Point mutants of an antibody Fv against a DUF4160 domain-containing protein

Target, a DUF4160 domain-containing protein: MPTVLRVGGYRFFFYSMEGNEPSHIHVESGENVAKYWLEPVSLAMNDGFRSHELTKLRMLVIEHKNTFREAWDAHFGS

Starting Fv, numbered sequentially along each chain: VH: QVQLVQSGAEVKKPGSSVKVSCKASGGTLRNSLVSWVRQAPGQGLEWMGGIIPADGSTNYAQKFQGRVTITADESTSTAYMELSSLRSEDTAVYYCARDDLLDLDGLVGFDVWGQGTLVTVSS VL: AIRMTQSPSSVSASVGDRVTITCRASQGKNIDLAWYQQKPGRAPKLLISTDSIRQSGVPSRFSGGGSGRGFTLTISSLQLEDFATYYCQQIDDYPFTFGQGTKVEIK

This is the structural model for those sequences.
Amino acid sequence: MPTVLRVGGYRFFFYSMEGNEPSHIHVESGENVAKYWLEPVSLAMNDGFRSHELTKLRMLVIEHKNTFREAWDAHFGS
Amino acid sequence: QVQLVQSGAEVKKPGSSVKVSCKASGGTLRNSLVSWVRQAPGQGLEWMGGIIPADGSTNYAQKFQGRVTITADESTSTAYMELSSLRSEDTAVYYCARDDLLDLDGLVGFDVWGQGTLVTVSS
Amino acid sequence: AIRMTQSPSSVSASVGDRVTITCRASQGKNIDLAWYQQKPGRAPKLLISTDSIRQSGVPSRFSGGGSGRGFTLTISSLQLEDFATYYCQQIDDYPFTFGQGTKVEIK
Repeated sequence: MPTVLRVGGYRFFFYSMEGNEPSHIHVESGENVAKYWLEPVSLAMNDGFRSHELTKLRMLVIEHKNTFREAWDAHFGS
Repeated sequence: QVQLVQSGAEVKKPGSSVKVSCKASGGTLRNSLVSWVRQAPGQGLEWMGGIIPADGSTNYAQKFQGRVTITADESTSTAYMELSSLRSEDTAVYYCARDDLLDLDGLVGFDVWGQGTLVTVSS
Repeated sequence: AIRMTQSPSSVSASVGDRVTITCRASQGKNIDLAWYQQKPGRAPKLLISTDSIRQSGVPSRFSGGGSGRGFTLTISSLQLEDFATYYCQQIDDYPFTFGQGTKVEIK
């Protein structure tokens, strides 16, 4: 599970084998996990994060979108 | 330190519109939730709506839907609230306030407020 | 929309008294909530949010409590500068509604 970014106690990563899904990023903190699509940025899944925290995470994903897309393409692209 | 400076007080006639500005200095509003909150004389706080300038998303309280428009101009770090079809009960102090969505210290809420803009609606 | 019910509407107390203000949400499970202090003619000031996280510069006599849908703000030893109106606000789901306010008056 490659880590792409760590900030504010959050770990942004993707699984090494994601199949044919659209580009996305996972984020975890403690026992909480969420998934955001990158094109466009939107919440795909949430397990444990509160609503305002999800809004903050969405902003972090938007802020780092190019970094996440480049890391995704480098790992899963041709 | 971010500060929010609002436009000056206004006196309006019923049926007209008002547009209040809220300029950030010492920072940006791009990654903030910027809200407009009003307070009629002797009354409590009433959330009207807000915008996240980074993606342009807006949300309005149903009471104001159709009468309020909230916008932002990132080049000037300014948010605006326009309220149309004014009535006497719209007489209030209008505040802008922001919640920095990239601040990860765990604090929830609007930590920076403008000074308020008195709008008086009278004939 | 989530309605916030705040009580009491006012309280009269002396310097040194313990004051507790309550706020209850009409729905939701783990509501994100903030407490504000407002003095006459001034903008509200953020005091405390969920998990009793204080804004920088807020005295430790202010504490938050509760979870789920029921919340408290406590002033452990009231000071003269604490007379003001206090509001809760939920920041969980749009519209981000306020409680009706609690006016704290120094006796």

All structures and binding outcomes here are predictions, with no experimental measurements behind them.

Modeling suggests that the VH L107I mutant retains its affinity for the target. VH Leu107, in CDR-H3, makes a backbone hydrogen bond to target Lys56, whereas isoleucine makes no lasting contact. A new backbone bond from VL Asn30 to target Arg50 may compensate. The parent sequence, meaning the best design so far, is unchanged.

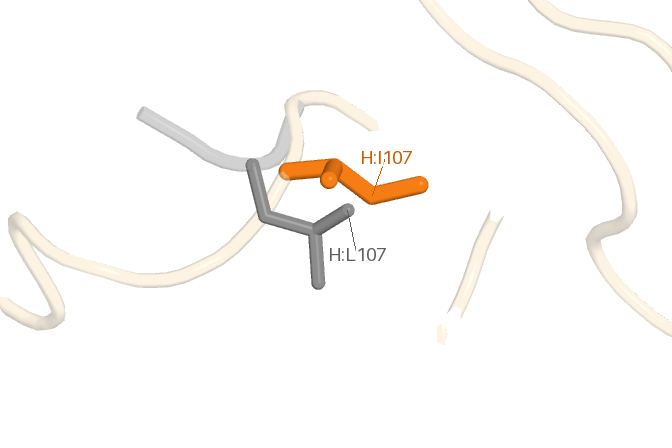
VH L107I, with the old side chain gray and the new one orange; target residues, blue in close-ups, are too distant to appear here. These views use one predicted model apiece and draw its polar contacts as dashes; the text goes by what most predictions agree on, which may be fewer bonds.

After VL D51E, predicted binding moves neither up nor down. Both acidic side chains at this CDR-L2 position only graze target Arg50, so the extra methylene appears to offer little. VL Asp51 stays.

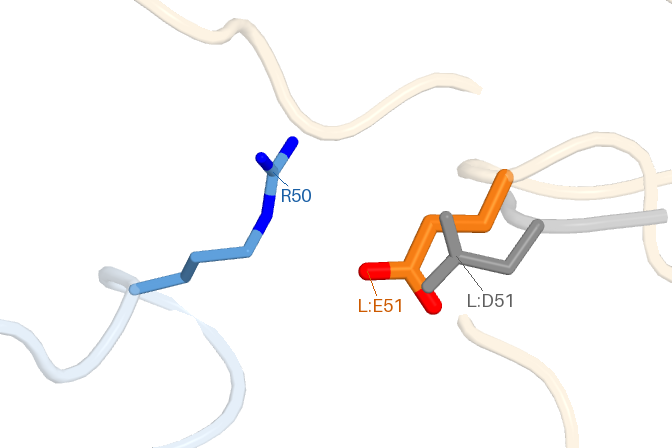
VL D51E beside target Arg50.

The mutant combining VH L101F and VL D32G is predicted to associate far less readily than the parent sequence and is discarded. In the parent, VH Leu101 rests against target Thr55 and Met59, while VL Asp32 in CDR-L1 forms a salt bridge with target Arg50 and a hydrogen bond to the backbone of target His52. The mutant cannot be placed reliably on the target, and either the added bulk or the lost charge could be responsible.

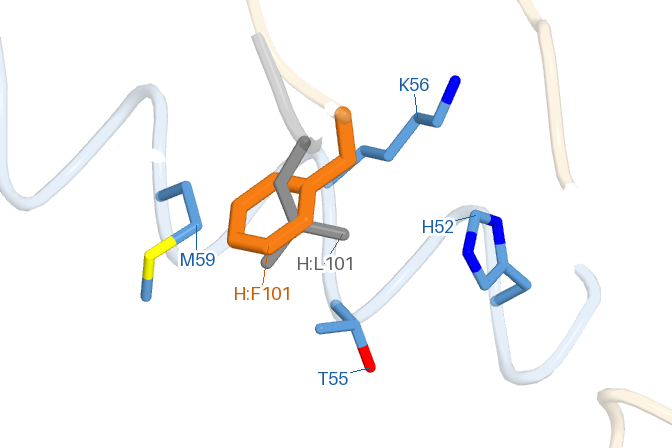
VH L101F superposed on the parent pose, with target His52, Thr55, Lys56 and Met59.

With VH D103N installed, the Fv is expected to be a superior binder, and it becomes the parent sequence. This CDR-H3 residue keeps its backbone hydrogen bond to target Lys56, so the contacts do not explain the gain. Removing one charge from an acidic loop may favor its bound conformation.

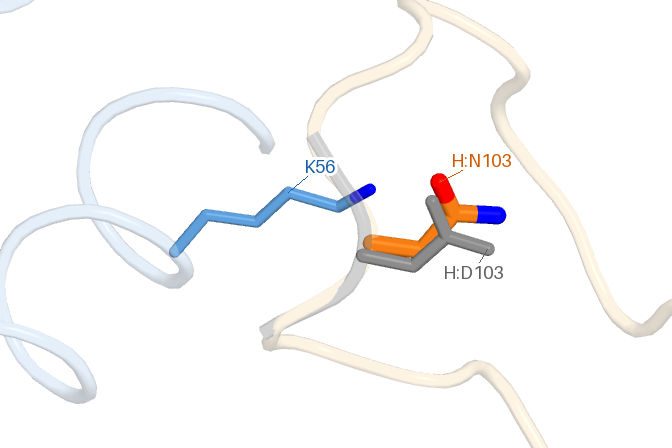
VH D103N beside target Lys56.

The VH L101V mutant looks like a large step backward in the model and is dropped. Valine keeps leucine's contacts with target Thr55 and Met59 and adds Lys56, but VH Leu104 loses its packing against target Leu60. A shorter side chain that branches next to the backbone may change how CDR-H3 sits on the target helix.

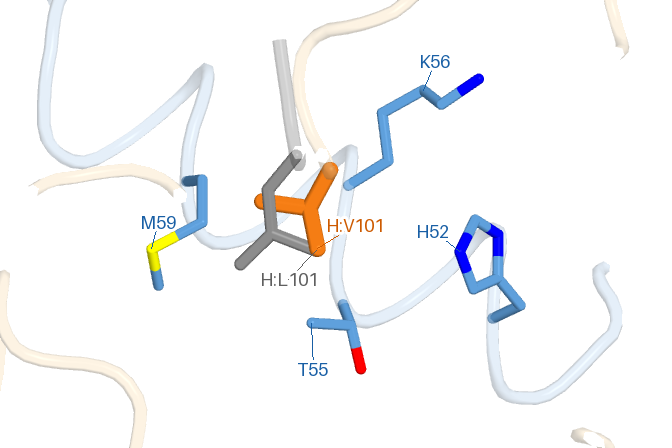
VH L101V with target His52, Thr55, Lys56 and Met59.

VH D100L is computed to make the Fv bind much worse. VH Asp100 only brushes target Lys56, leucine finds no stable partner, and VH Leu104 loses contact with target Tyr10. The aspartate, which is retained, may support the shape of CDR-H3 or complement the nearby positive charge.

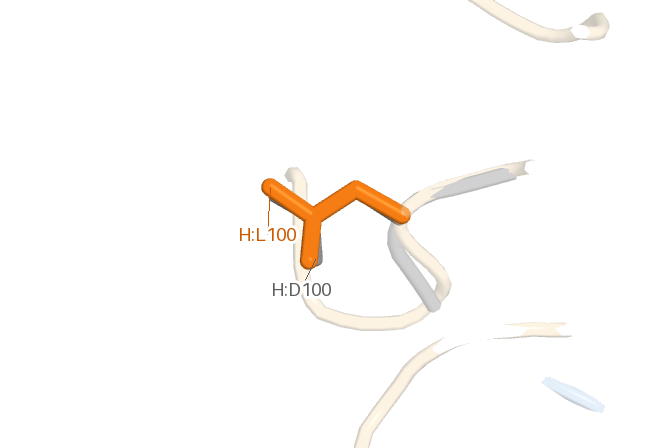
VH D100L, with no target residue near enough to draw.

Modeling suggests that, upon VH D99E and VH L102V together, the Fv loses affinity. VH Glu99 preserves aspartate's hydrogen bond and packing with target His52. VH Leu102 spans target Met59, Leu60 and Glu63, whereas valine reaches only Met59, and VL Asp32 also loosens its hold on target Arg50 and His52. Reduced coverage of the helix is a plausible cause, although the mutations are not separated. The pair is rejected.

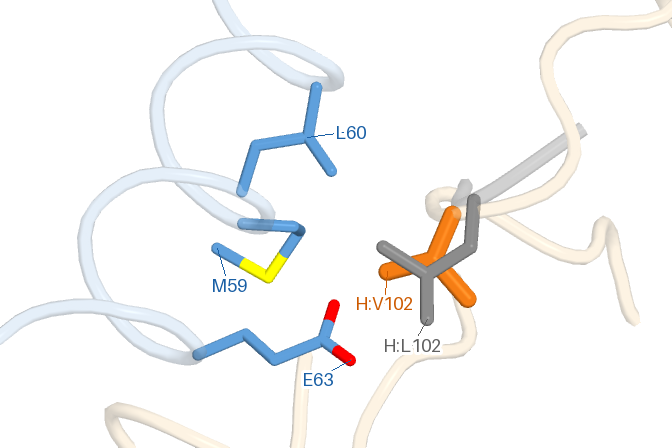
VH L102V with target Met59, Leu60 and Glu63.

Per the model, binding after VH D55E moves upward. In CDR-H2, VH Asp55 forms a salt bridge with target Arg58 and lies against target Ile62. Glutamate keeps both interactions and also packs along Arg58, suggesting that its extra reach lets the same charge fit more closely. The mutation joins the parent sequence.

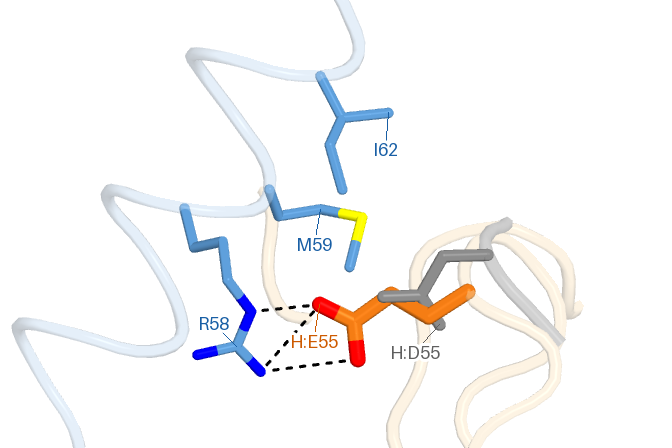
VH D55E with target Arg58, Met59 and Ile62.

The VL I91Y mutant is predicted to associate far less readily than the parent sequence. Either residue at this CDR-L3 position only skims target His52, but the surrounding bonds change: VH Asp99 loses its hydrogen bond to that histidine, and VL Asp32 trades its bond to the histidine's backbone for another to the same residue. The aromatic ring may disturb this polar network, and it is not kept.

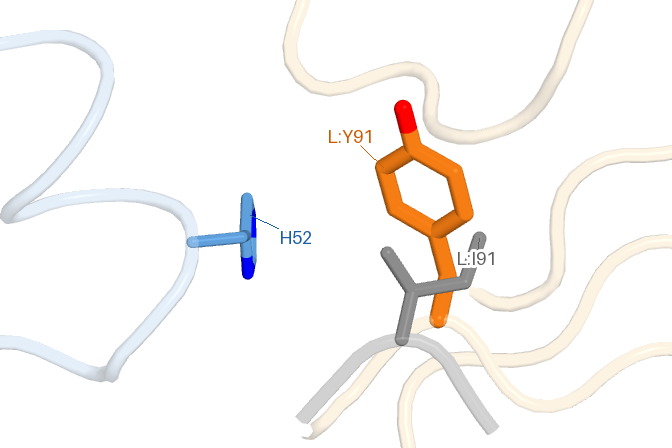
VL I91Y beside target His52.

With VH I52V and VH L104R installed, the Fv is expected to be a far inferior binder. Valine in CDR-H2 settles against target Met59, which isoleucine only grazed. VH Leu104 nestles among target Val7, Gly8, Tyr10 and Leu60, but arginine holds none of them, and VH Arg30, Asn31 and Leu102 lose interactions with target Glu63. A charge probably suits the largely nonpolar patch poorly, though its effect is not isolated. Neither mutation is adopted.

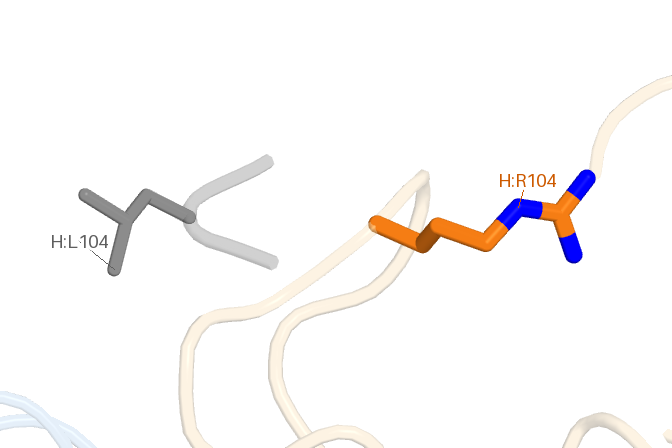
VH L104R, with the parent superposed on the mutant pose and no target residue in range.

The VL I91A mutant looks like a step backward in the model, so isoleucine stays. Alanine gives up the marginal contact with target His52. Although VL Ile31 and Asp32 gain hydrogen bonds, VH Asp99 again loses its bond to the histidine. Since both a larger and a smaller residue have this effect, VL Ile91 may act as a spacer that keeps the site aligned.

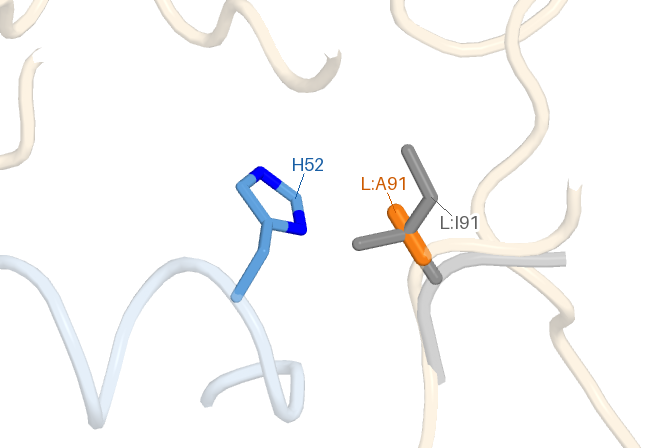
VL I91A beside target His52.

Together, VH L107E and VH V108P are computed to make the Fv bind worse. Proline lies against target His52 as valine did, but the backbone bond to target Lys56 shifts from VH Leu107 to VH Gly106, and VH Asn31 loses contact with target Met59. Either the added charge or proline's rigidity could reshape CDR-H3. The pair is set aside.

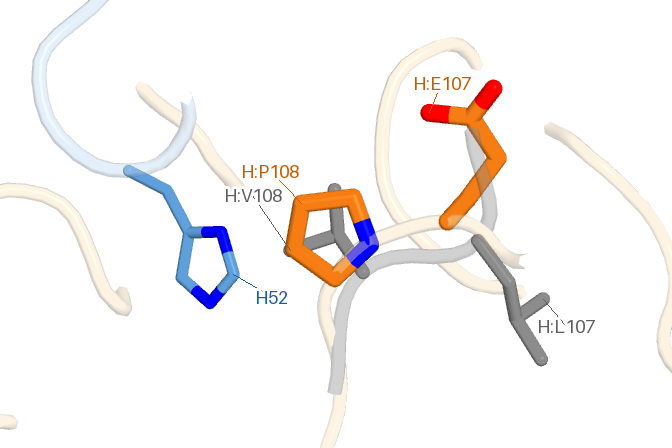
VH V108P and VH L107E, with target His52.

Modeling suggests that, upon VH N31F and VH D99E, the Fv gains affinity, and both enter the parent sequence. In CDR-H1, phenylalanine extends asparagine's contacts with target Met59 and Glu63 to Ile62. VH Glu99 keeps the hydrogen bond to target His52, packs against it and adds a salt bridge to target Lys56. VL Ile91 also gains a backbone bond to that histidine. These gains apparently outweigh the loss of the VH Arg30 salt bridge to target Glu63 and of VH Glu55 packing against target Ile62. Neither mutation can be credited alone, particularly as D99E also appeared in an unfavorable pair.

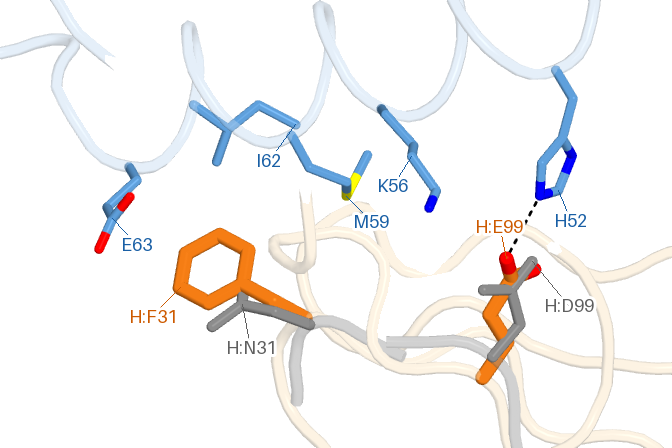
VH N31F and VH D99E with target His52, Lys56, Met59, Ile62 and Glu63.

After VH L101I, predicted binding moves sharply downward, and leucine is retained. Both isomers contact target Thr55, Lys56 and Met59, yet VH Glu99 loses its salt bridge and VH Leu104 loses target Tyr10 and Leu60. Isoleucine shares valine's beta branch, so side-chain shape here probably governs the seating of the rest of the loop.

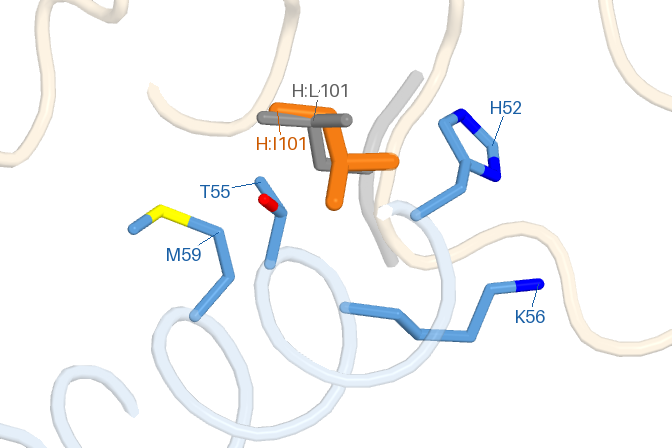
VH L101I with target His52, Thr55, Lys56 and Met59.

The mutant carrying VH I52W and VH L107M is predicted to associate far less readily than the parent sequence and is discarded. In the parent, VH Ile52 contacts target Met59 and VH Leu107 makes its backbone bond to target Lys56. No reliable bound arrangement emerges for the mutant, so crowding of the helix by tryptophan remains a conjecture.

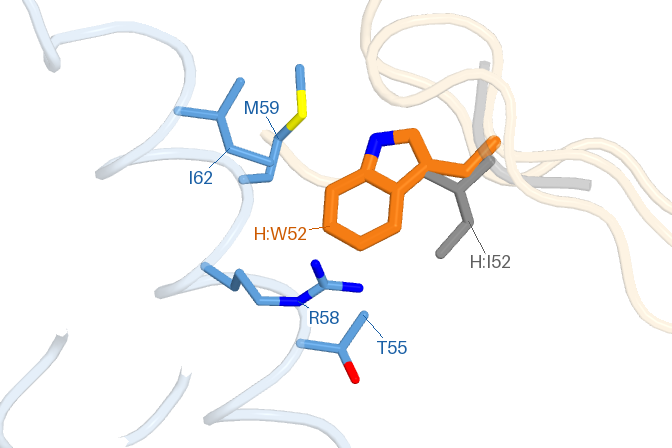
VH I52W with target Thr55, Arg58, Met59 and Ile62.

With VH L107Q installed, the Fv is expected to be an equivalent binder, and the parent sequence stands. Glutamine preserves the backbone hydrogen bond to target Lys56. Together with the neutral isoleucine result, this suggests that the leucine side chain contributes little directly.

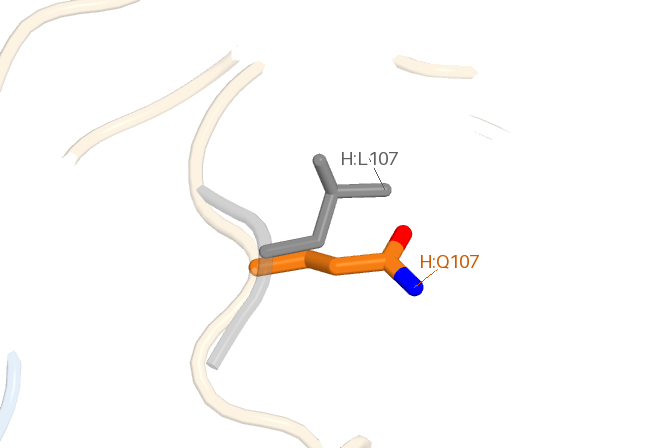
VH L107Q, with no target residue close enough to show.

VL D51W is computed to make the Fv bind worse and is not adopted. Tryptophan loses aspartate's glancing contact with target Arg50. VL Asn30 gains a backbone bond to that arginine, but VL Asp32 no longer packs against target His52, and VL Ile91 and Asp92 lose backbone bonds to target His52 and Ser51, respectively. As glutamate was tolerated, bulk or loss of charge may unsettle the neighboring VL loops.

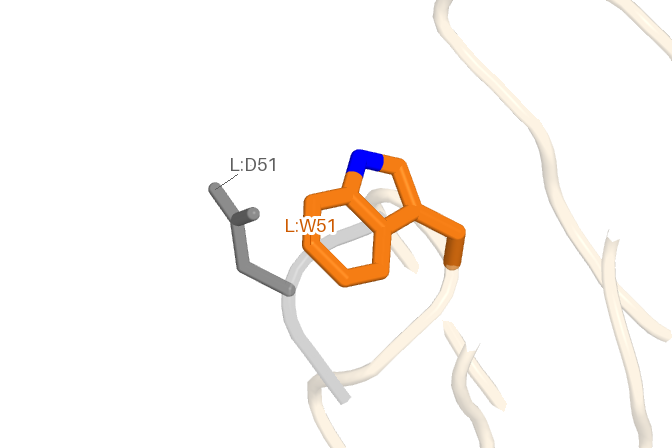
VL D51W, with the parent superposed on the mutant pose and no target residue in range.

The best design carries VH N31F, D55E, D99E and D103N, with VL unchanged. It is predicted to bind far better than the starting Fv, through a confidently modeled interface.

Final sequence: VH: QVQLVQSGAEVKKPGSSVKVSCKASGGTLRFSLVSWVRQAPGQGLEWMGGIIPAEGSTNYAQKFQGRVTITADESTSTAYMELSSLRSEDTAVYYCAREDLLNLDGLVGFDVWGQGTLVTVSS VL: AIRMTQSPSSVSASVGDRVTITCRASQGKNIDLAWYQQKPGRAPKLLISTDSIRQSGVPSRFSGGGSGRGFTLTISSLQLEDFATYYCQQIDDYPFTFGQGTKVEIK

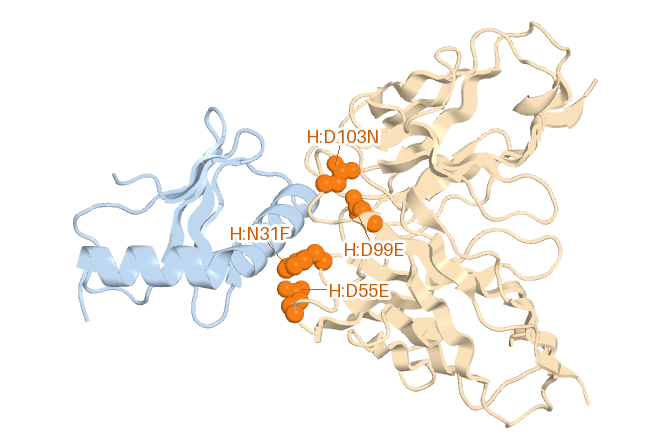
The final complex, with the target pale blue, the Fv pale orange and the side chains that differ from the start as orange spheres.

Against this target, the predictions favor nonpolar coverage of the helical face from Thr55 to Glu63, centered on Met59. VH Phe31, Ile52, Leu101 and Leu102 supply it, while VH Leu104 covers the adjoining patch of target Val7, Gly8, Tyr10 and Leu60. Around this core they favor acidic side chains that reach the target's basic ones: VH Glu55 to Arg58, VH Glu99 to Lys56 and VL Asp32 to Arg50. Target His52 is enclosed by VH Glu99 and Val108 and by VL Asp32 and Ile91. VH positions 103 and 107 make backbone bonds to target Lys56, with asparagine preferred to aspartate at the first and some freedom at the second.

The predictions disfavor beta-branched residues at VH 101, leucine in place of VH Asp100, a much larger or smaller residue at VL 91 and tryptophan at VL 51, even though the last three positions had little direct contact when first mutated. With less certainty, because the evidence comes from paired mutations, they also argue against shortening VH Leu102, charging VH 104 or 107, placing proline at VH 108, putting large aromatics at VH 52 or 101, and removing VL Asp32.